The starting design was a nanobody modelled against a winged helix-turn-helix transcriptional regulator from Micromonosporaceae. It sat across a helix and the following loop of the target, holding them with CDR1, CDR3 and part of its framework.

Target sequence: MSNVIKSVVNIIKLRWSVDILRALAKEPLRYTDLQLVITVSTGRTVYNRSFTEALRRLEDGRLIEHHIGPEGTAFYGLTQVGAELISLLDGLERWGARHPALC

Starting nanobody: QVQLQESGGGLVQAGGSLRLSCAASGNLSNVIFFGWYRQAPGKERELVAGIIGGGGEYYADSVKGRFTISRDNAKNTVYLQMNSLKPEDTAVYYCAVFMTNQDDDDDMVLYWGQGTQVTVSS

A model of the two together, with the target as the first chain:
């Protein structure tokens, strides 16, 4: 397995990582709004510690970043690399849907 | 401590309507979501509709235009009006209240009802 594939797998296998990327693909969000969206969409408790670790790892991997909005409000957004990655993951999901025996 | 009481489930023919109610009681400070999930046999529990703490409404794509969420703040009750029901809407519907826990690093606490069966026959 190449270094880039290993790096991506190590990031996205963390709890909440894909959920974070999907939520941010729709719009940039503040920490508490992002946490709420994920909690509501999954119906599962999103503990601050694991959520903050997932955000940190996505930032370290340059898949997300902090942005300053028009009124100075800080929020998370996808980087260009993060947006490309979620597009690839969507493609993988579409491929998996055509091959249900793999699931 | 929060208690949820659901009502309004039942059997209905396709194209029909049902209205679910969920009354919440107990200490309801810091509610951030109040709404409905459903779980069909062999499937994962999925979000249906709800009200976010600031008053915004959320709907799953599969129910938009057919289901309407509403609330009565005086009674701490949410209602799910389900119109144009389809057999694929058959599931146990669960009421949920999500709150922040100020004593535990603001982690969220999730409360669930016992569920009410909705069966849509073709």

Residues are numbered sequentially along each chain, without an antibody numbering scheme. The binder's I32, F33, L47, F98 and M108 covered a largely nonpolar patch formed by the target's Q35, L36, T39 and V40, and its Y37 hydrogen-bonded to the backbone of V40. Binder residues D105, D107, L110 and W112 lined the target's G43 to N48. Nothing was measured in a laboratory: every structure and every effect described here was computed.

In the presence of L110V, in CDR3, predicted binding appeared diminished. The leucine had rested against the target's R44 and T45, whereas the valine mutant could not be placed reliably on the target. Valine is shorter and branches close to the backbone, so it may have lacked the reach for this loop.

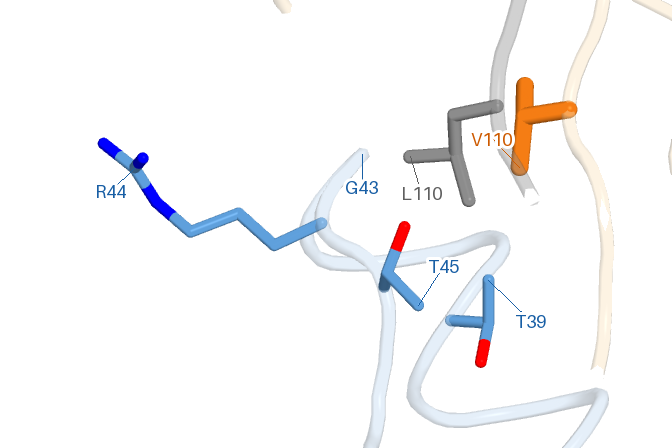
The L110V edit near target T39, G43, R44 and T45, with the old side chain in gray, the new one in orange and the target's residues in blue. Only one of the repeated predictions is pictured each time, with dashes for its possible hydrogen bonds; the description keeps to bonds found in a majority of the models.

Carrying I52D, the binder was predicted to bind worse than the starting design. This CDR2 isoleucine had only grazed the target's L36, and with aspartate the complex became uncertain. A charge beside a leucine may have been costly, since it would shed water without gaining a polar partner.

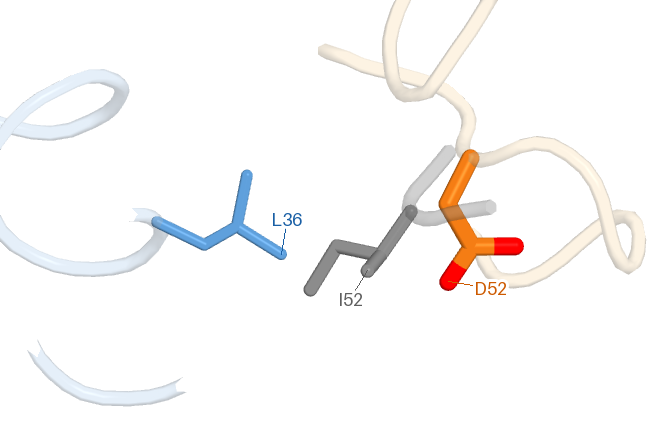
The I52D edit beside target L36.

According to the structural model, I52F together with D107N decreased binding. Besides the light contact of I52 with the target's L36, the edits involved D107 in CDR3, which had lain against the target's Y47 and hydrogen-bonded to the backbone of N48. No dependable arrangement emerged, and neither edit could be singled out.

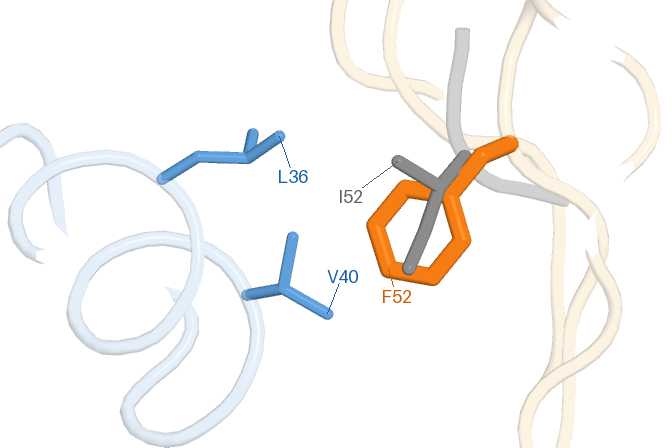
The I52F edit with target L36 and V40.

The mutant combining F98V and D106G, both in CDR3, brought a large predicted gain in affinity and became the best design so far. F98 had covered the target's T39 and V40, while the smaller valine met L36 and T39. D106 had merely brushed the target's N48, while the glycine formed a backbone hydrogen bond to Q35.

The neighbours shifted too. The binder's M108 reached the target's T32 and made a backbone-to-backbone hydrogen bond with V46. Its L110 exchanged the target's R44 for G43, which binder Y37 no longer touched. Less bulk at 98 and more flexibility at 106 plausibly let CDR3 settle along the target, although the credit belonged to the pair.

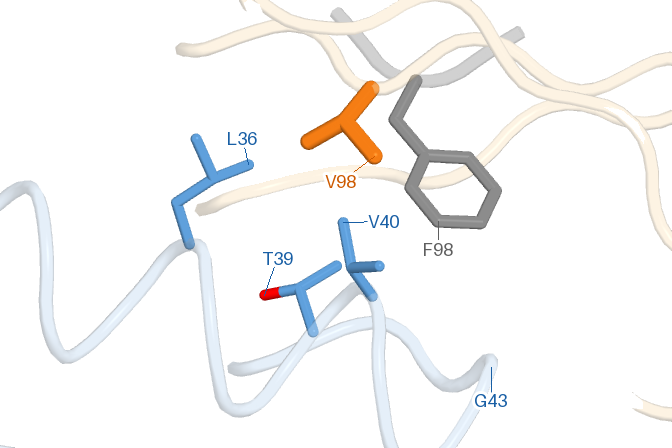
The F98V edit among target L36, T39, V40 and G43.

The short version for I32T with F33Y, in CDR1, was a likely loss of binding. The threonine kept only a trace of the isoleucine's contact with the target's L36. The tyrosine retained the phenylalanine's contact with V40 and added L36. Both edits brought hydroxyl groups to a nonpolar surface, a possible cost that could not be assigned to either alone.

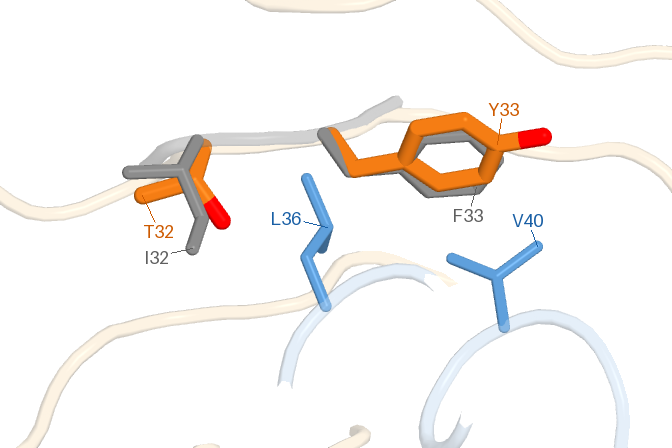
The F33Y and I32T edits against target L36 and V40.

With D107G, predicted binding appeared essentially unaffected, and the edit was not kept. The aspartate's contacts with the target's Y47 and N48 gave way to faint ones with Q35, V46, Y47 and N48. Binder G106 lost its hydrogen bond to Q35, while binder D105 gained one to the backbone of the target's R49. The aspartate thus seemed dispensable when the loop could find compensation.

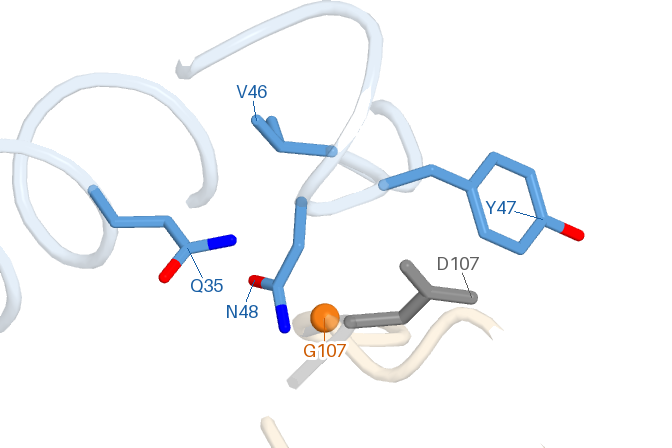
The D107G edit near target Q35, V46, Y47 and N48.

Carrying F33I and G106S, the binder was expected to bind less well than the best design so far. The isoleucine only skimmed the target's L36 and V40, where the ring had pressed on V40. The serine preserved the backbone bond to Q35 and added contact with N48, but binder V98 and M108 lost the target's L36 and T32, respectively. Either edit might have loosened the packing along the helix.

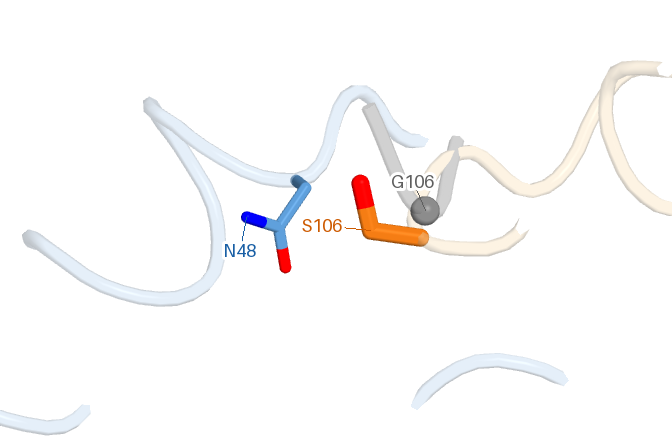
The G106S edit beside target N48.

In the model, I32E with D105N increased binding, and both edits were carried forward. The glutamate lay against the target's L36 as the isoleucine had, presumably through the hydrocarbon part of its side chain. At 105, a backbone hydrogen bond to the target's N48 faded to a light touch. Binder Y37 regained the target's G43, and binder M108 lost T32. These contacts did not explain the gain.

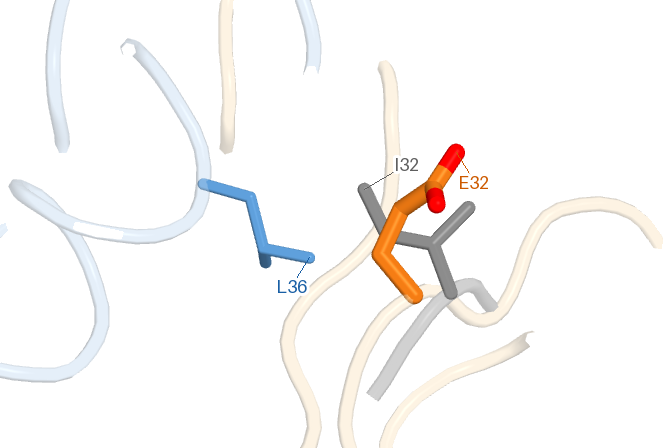
The I32E edit beside target L36.

The L110Y mutant suffered a large drop in predicted affinity. By this stage the leucine fitted against the target's T39 and G43 and made a backbone hydrogen bond to T45. With tyrosine, no trustworthy complex was obtained. Since the smaller valine had also fared worse, the site appeared selective for leucine's size and shape.

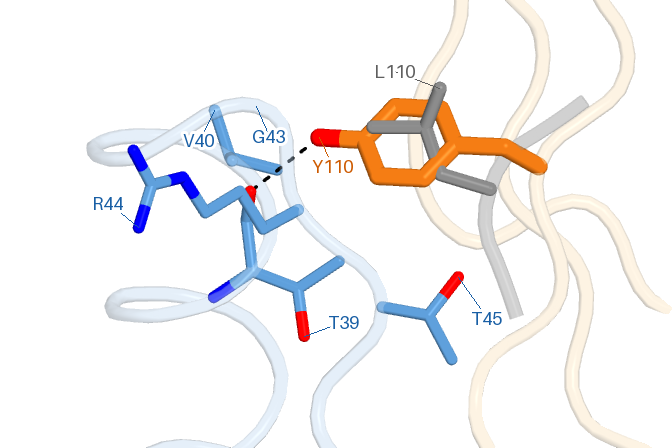
The L110Y edit among target T39, V40, G43, R44 and T45.

For V98M with D107K, the verdict was likely much worse binding. The valine had nestled against the target's L36 and T39, and the aspartate had engaged Y47 and N48, but the mutant's placement was unresolved. Methionine may have crowded the helix, or the long, positive lysine may have disturbed the loop.

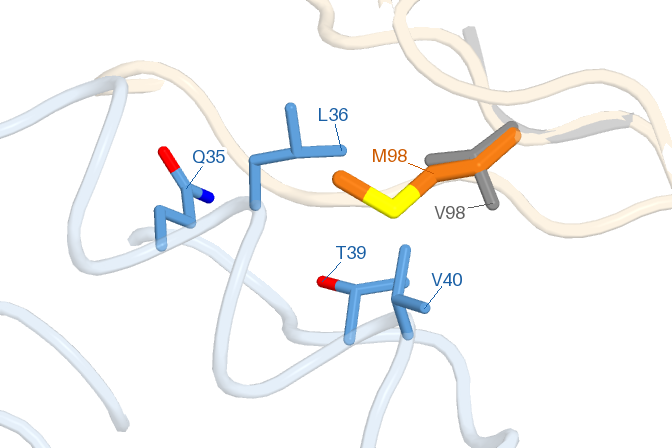
The V98M edit, laid onto the earlier design's pose, with target Q35, L36, T39 and V40.

In the presence of T100L, predicted binding appeared enhanced, making this mutant the best design so far. The CDR3 threonine had made no lasting contact, whereas the leucine just reached the target's T32 and Q35. It may have extended the nonpolar cover of the helix or steadied CDR3, though such light contacts offered only a partial explanation.

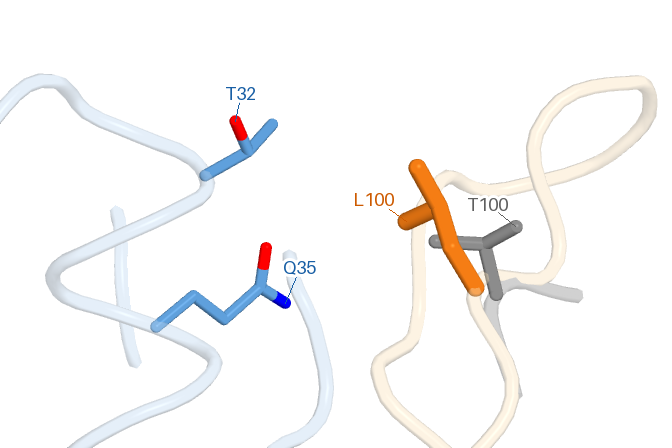
The T100L edit near target T32 and Q35.

Carrying V98N, the binder was predicted to bind far worse than the best design so far. The asparagine touched the same target residues as the valine, L36 and T39, which pointed to chemistry as the cause. An amide enclosed against a nonpolar patch probably gave up hydrogen bonds to water without replacing them.

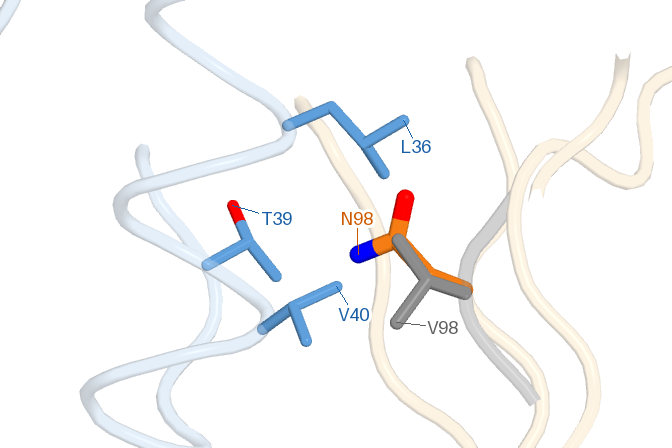
The V98N edit with target L36, T39 and V40.

According to the model, F33N with D107E sharply decreased binding. The asparagine still met the target's V40, but with a small polar group in place of a ring. The glutamate touched the target's Y47 and N48 without the aspartate's hydrogen bond. Binder M108 and L110 also lost their backbone bonds to the target's V46 and T45, and new contacts from binder Y58 to V40 and from L110 to R44 evidently did not compensate. Either edit could have driven the loss.

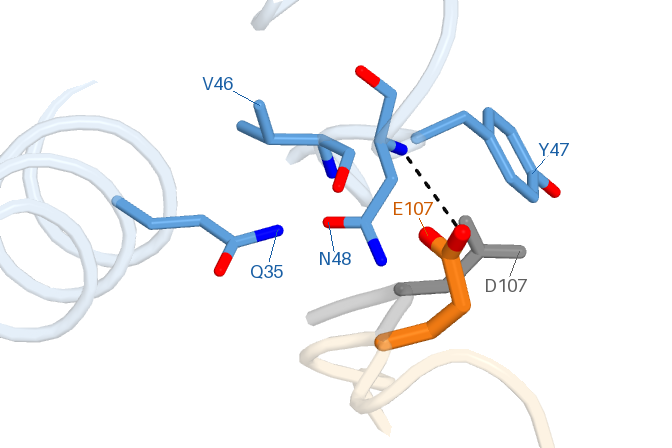
The D107E edit near target Q35, V46, Y47 and N48.

D107L on its own was predicted to reduce affinity. The leucine kept the contact with the target's Y47 but could not supply the side-chain hydrogen bond to N48. Binder G106 and M108 lost their backbone bonds to the target's Q35 and V46, while M108 gained T32 and binder L110 traded T39 for R44. As glycine had been tolerated here, the likelier problem was a bulky side chain displacing the loop.

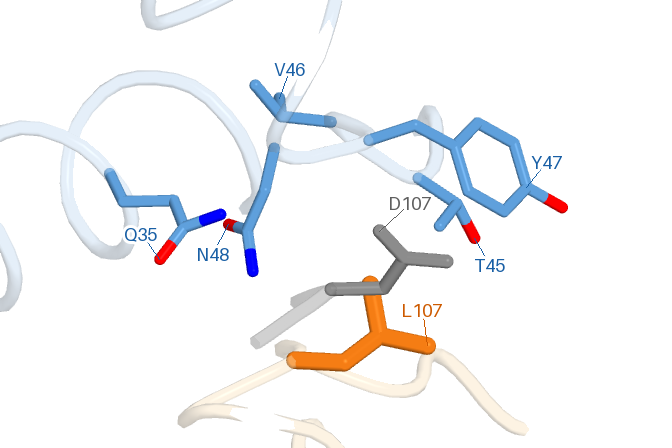
The D107L edit near target Q35, T45, V46, Y47 and N48.

The short version for I52F with Y58L, both in CDR2, was likely no change, and neither was retained. The phenylalanine made firmer contact with the target's L36 than the isoleucine had, and the leucine brushed V40, where the tyrosine had no steady partner. Extra nonpolar contact at this edge brought no evident net benefit.

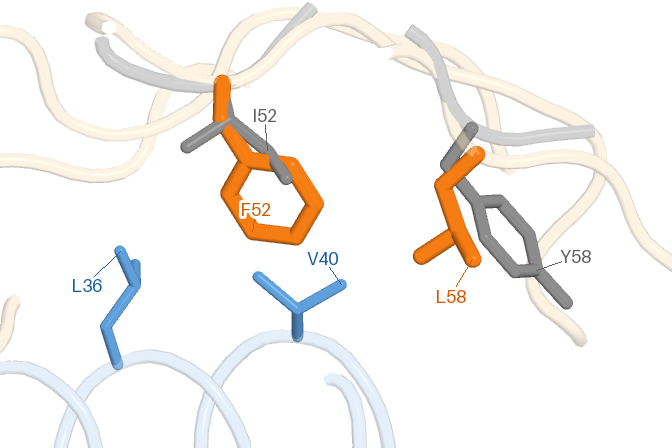
The I52F and Y58L edits beside target L36 and V40.

In the presence of M99K, predicted binding appeared unaffected, and the edit was left out. Neither side chain at this CDR3 position made lasting contact with the target, which probably explained why a new charge was tolerated.

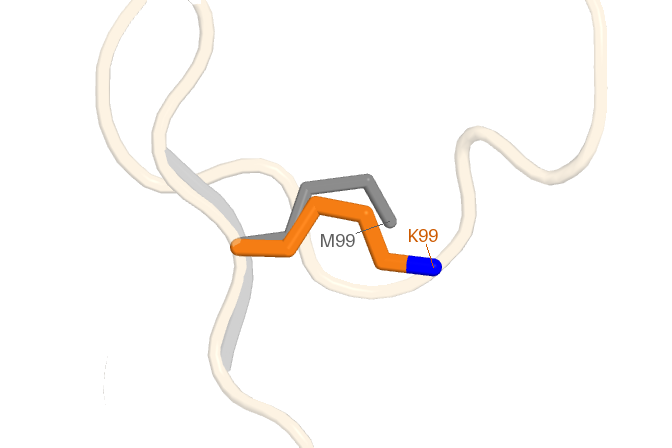
The M99K edit, with no target residue close enough to be drawn.

The best design overall carried I32E, F98V, T100L, D105N and D106G. It was predicted to bind far better than the starting design, with a confidently modelled interface in which binder N105 did make the backbone hydrogen bond to the target's N48.

Final nanobody: QVQLQESGGGLVQAGGSLRLSCAASGNLSNVEFFGWYRQAPGKERELVAGIIGGGGEYYADSVKGRFTISRDNAKNTVYLQMNSLKPEDTAVYYCAVVMLNQDDNGDMVLYWGQGTQVTVSS

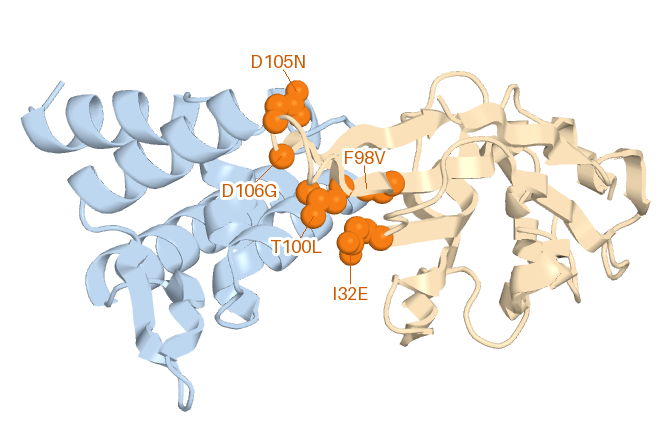
The whole final complex, with the target in pale blue, the binder in pale orange and the side chains that differ from the start as orange spheres.

For this target, the predictions favored nonpolar cover over L36, T39 and V40, joined to a CDR3 that hydrogen-bonded to Q35 and to T45, V46 and N48. On the binder, that meant a compact hydrophobic valine at 98, leucine at 110 and leucine at 100 on the rim. Phenylalanine at 33 and glycine at 106 were also preferred, although they were changed only alongside other edits, and E32 and N105 were supported only as a pair. Position 107 suited aspartate or glycine, while 99 accepted a charge. M108 and the framework's Y37, L47 and W112 carried contacts but were never varied.

The predictions disfavored a polar amide at 98, aspartate at 52, valine or tyrosine at 110, and bulkier side chains at 107, particularly where the backbone hydrogen bonds between CDR3 and the target were lost.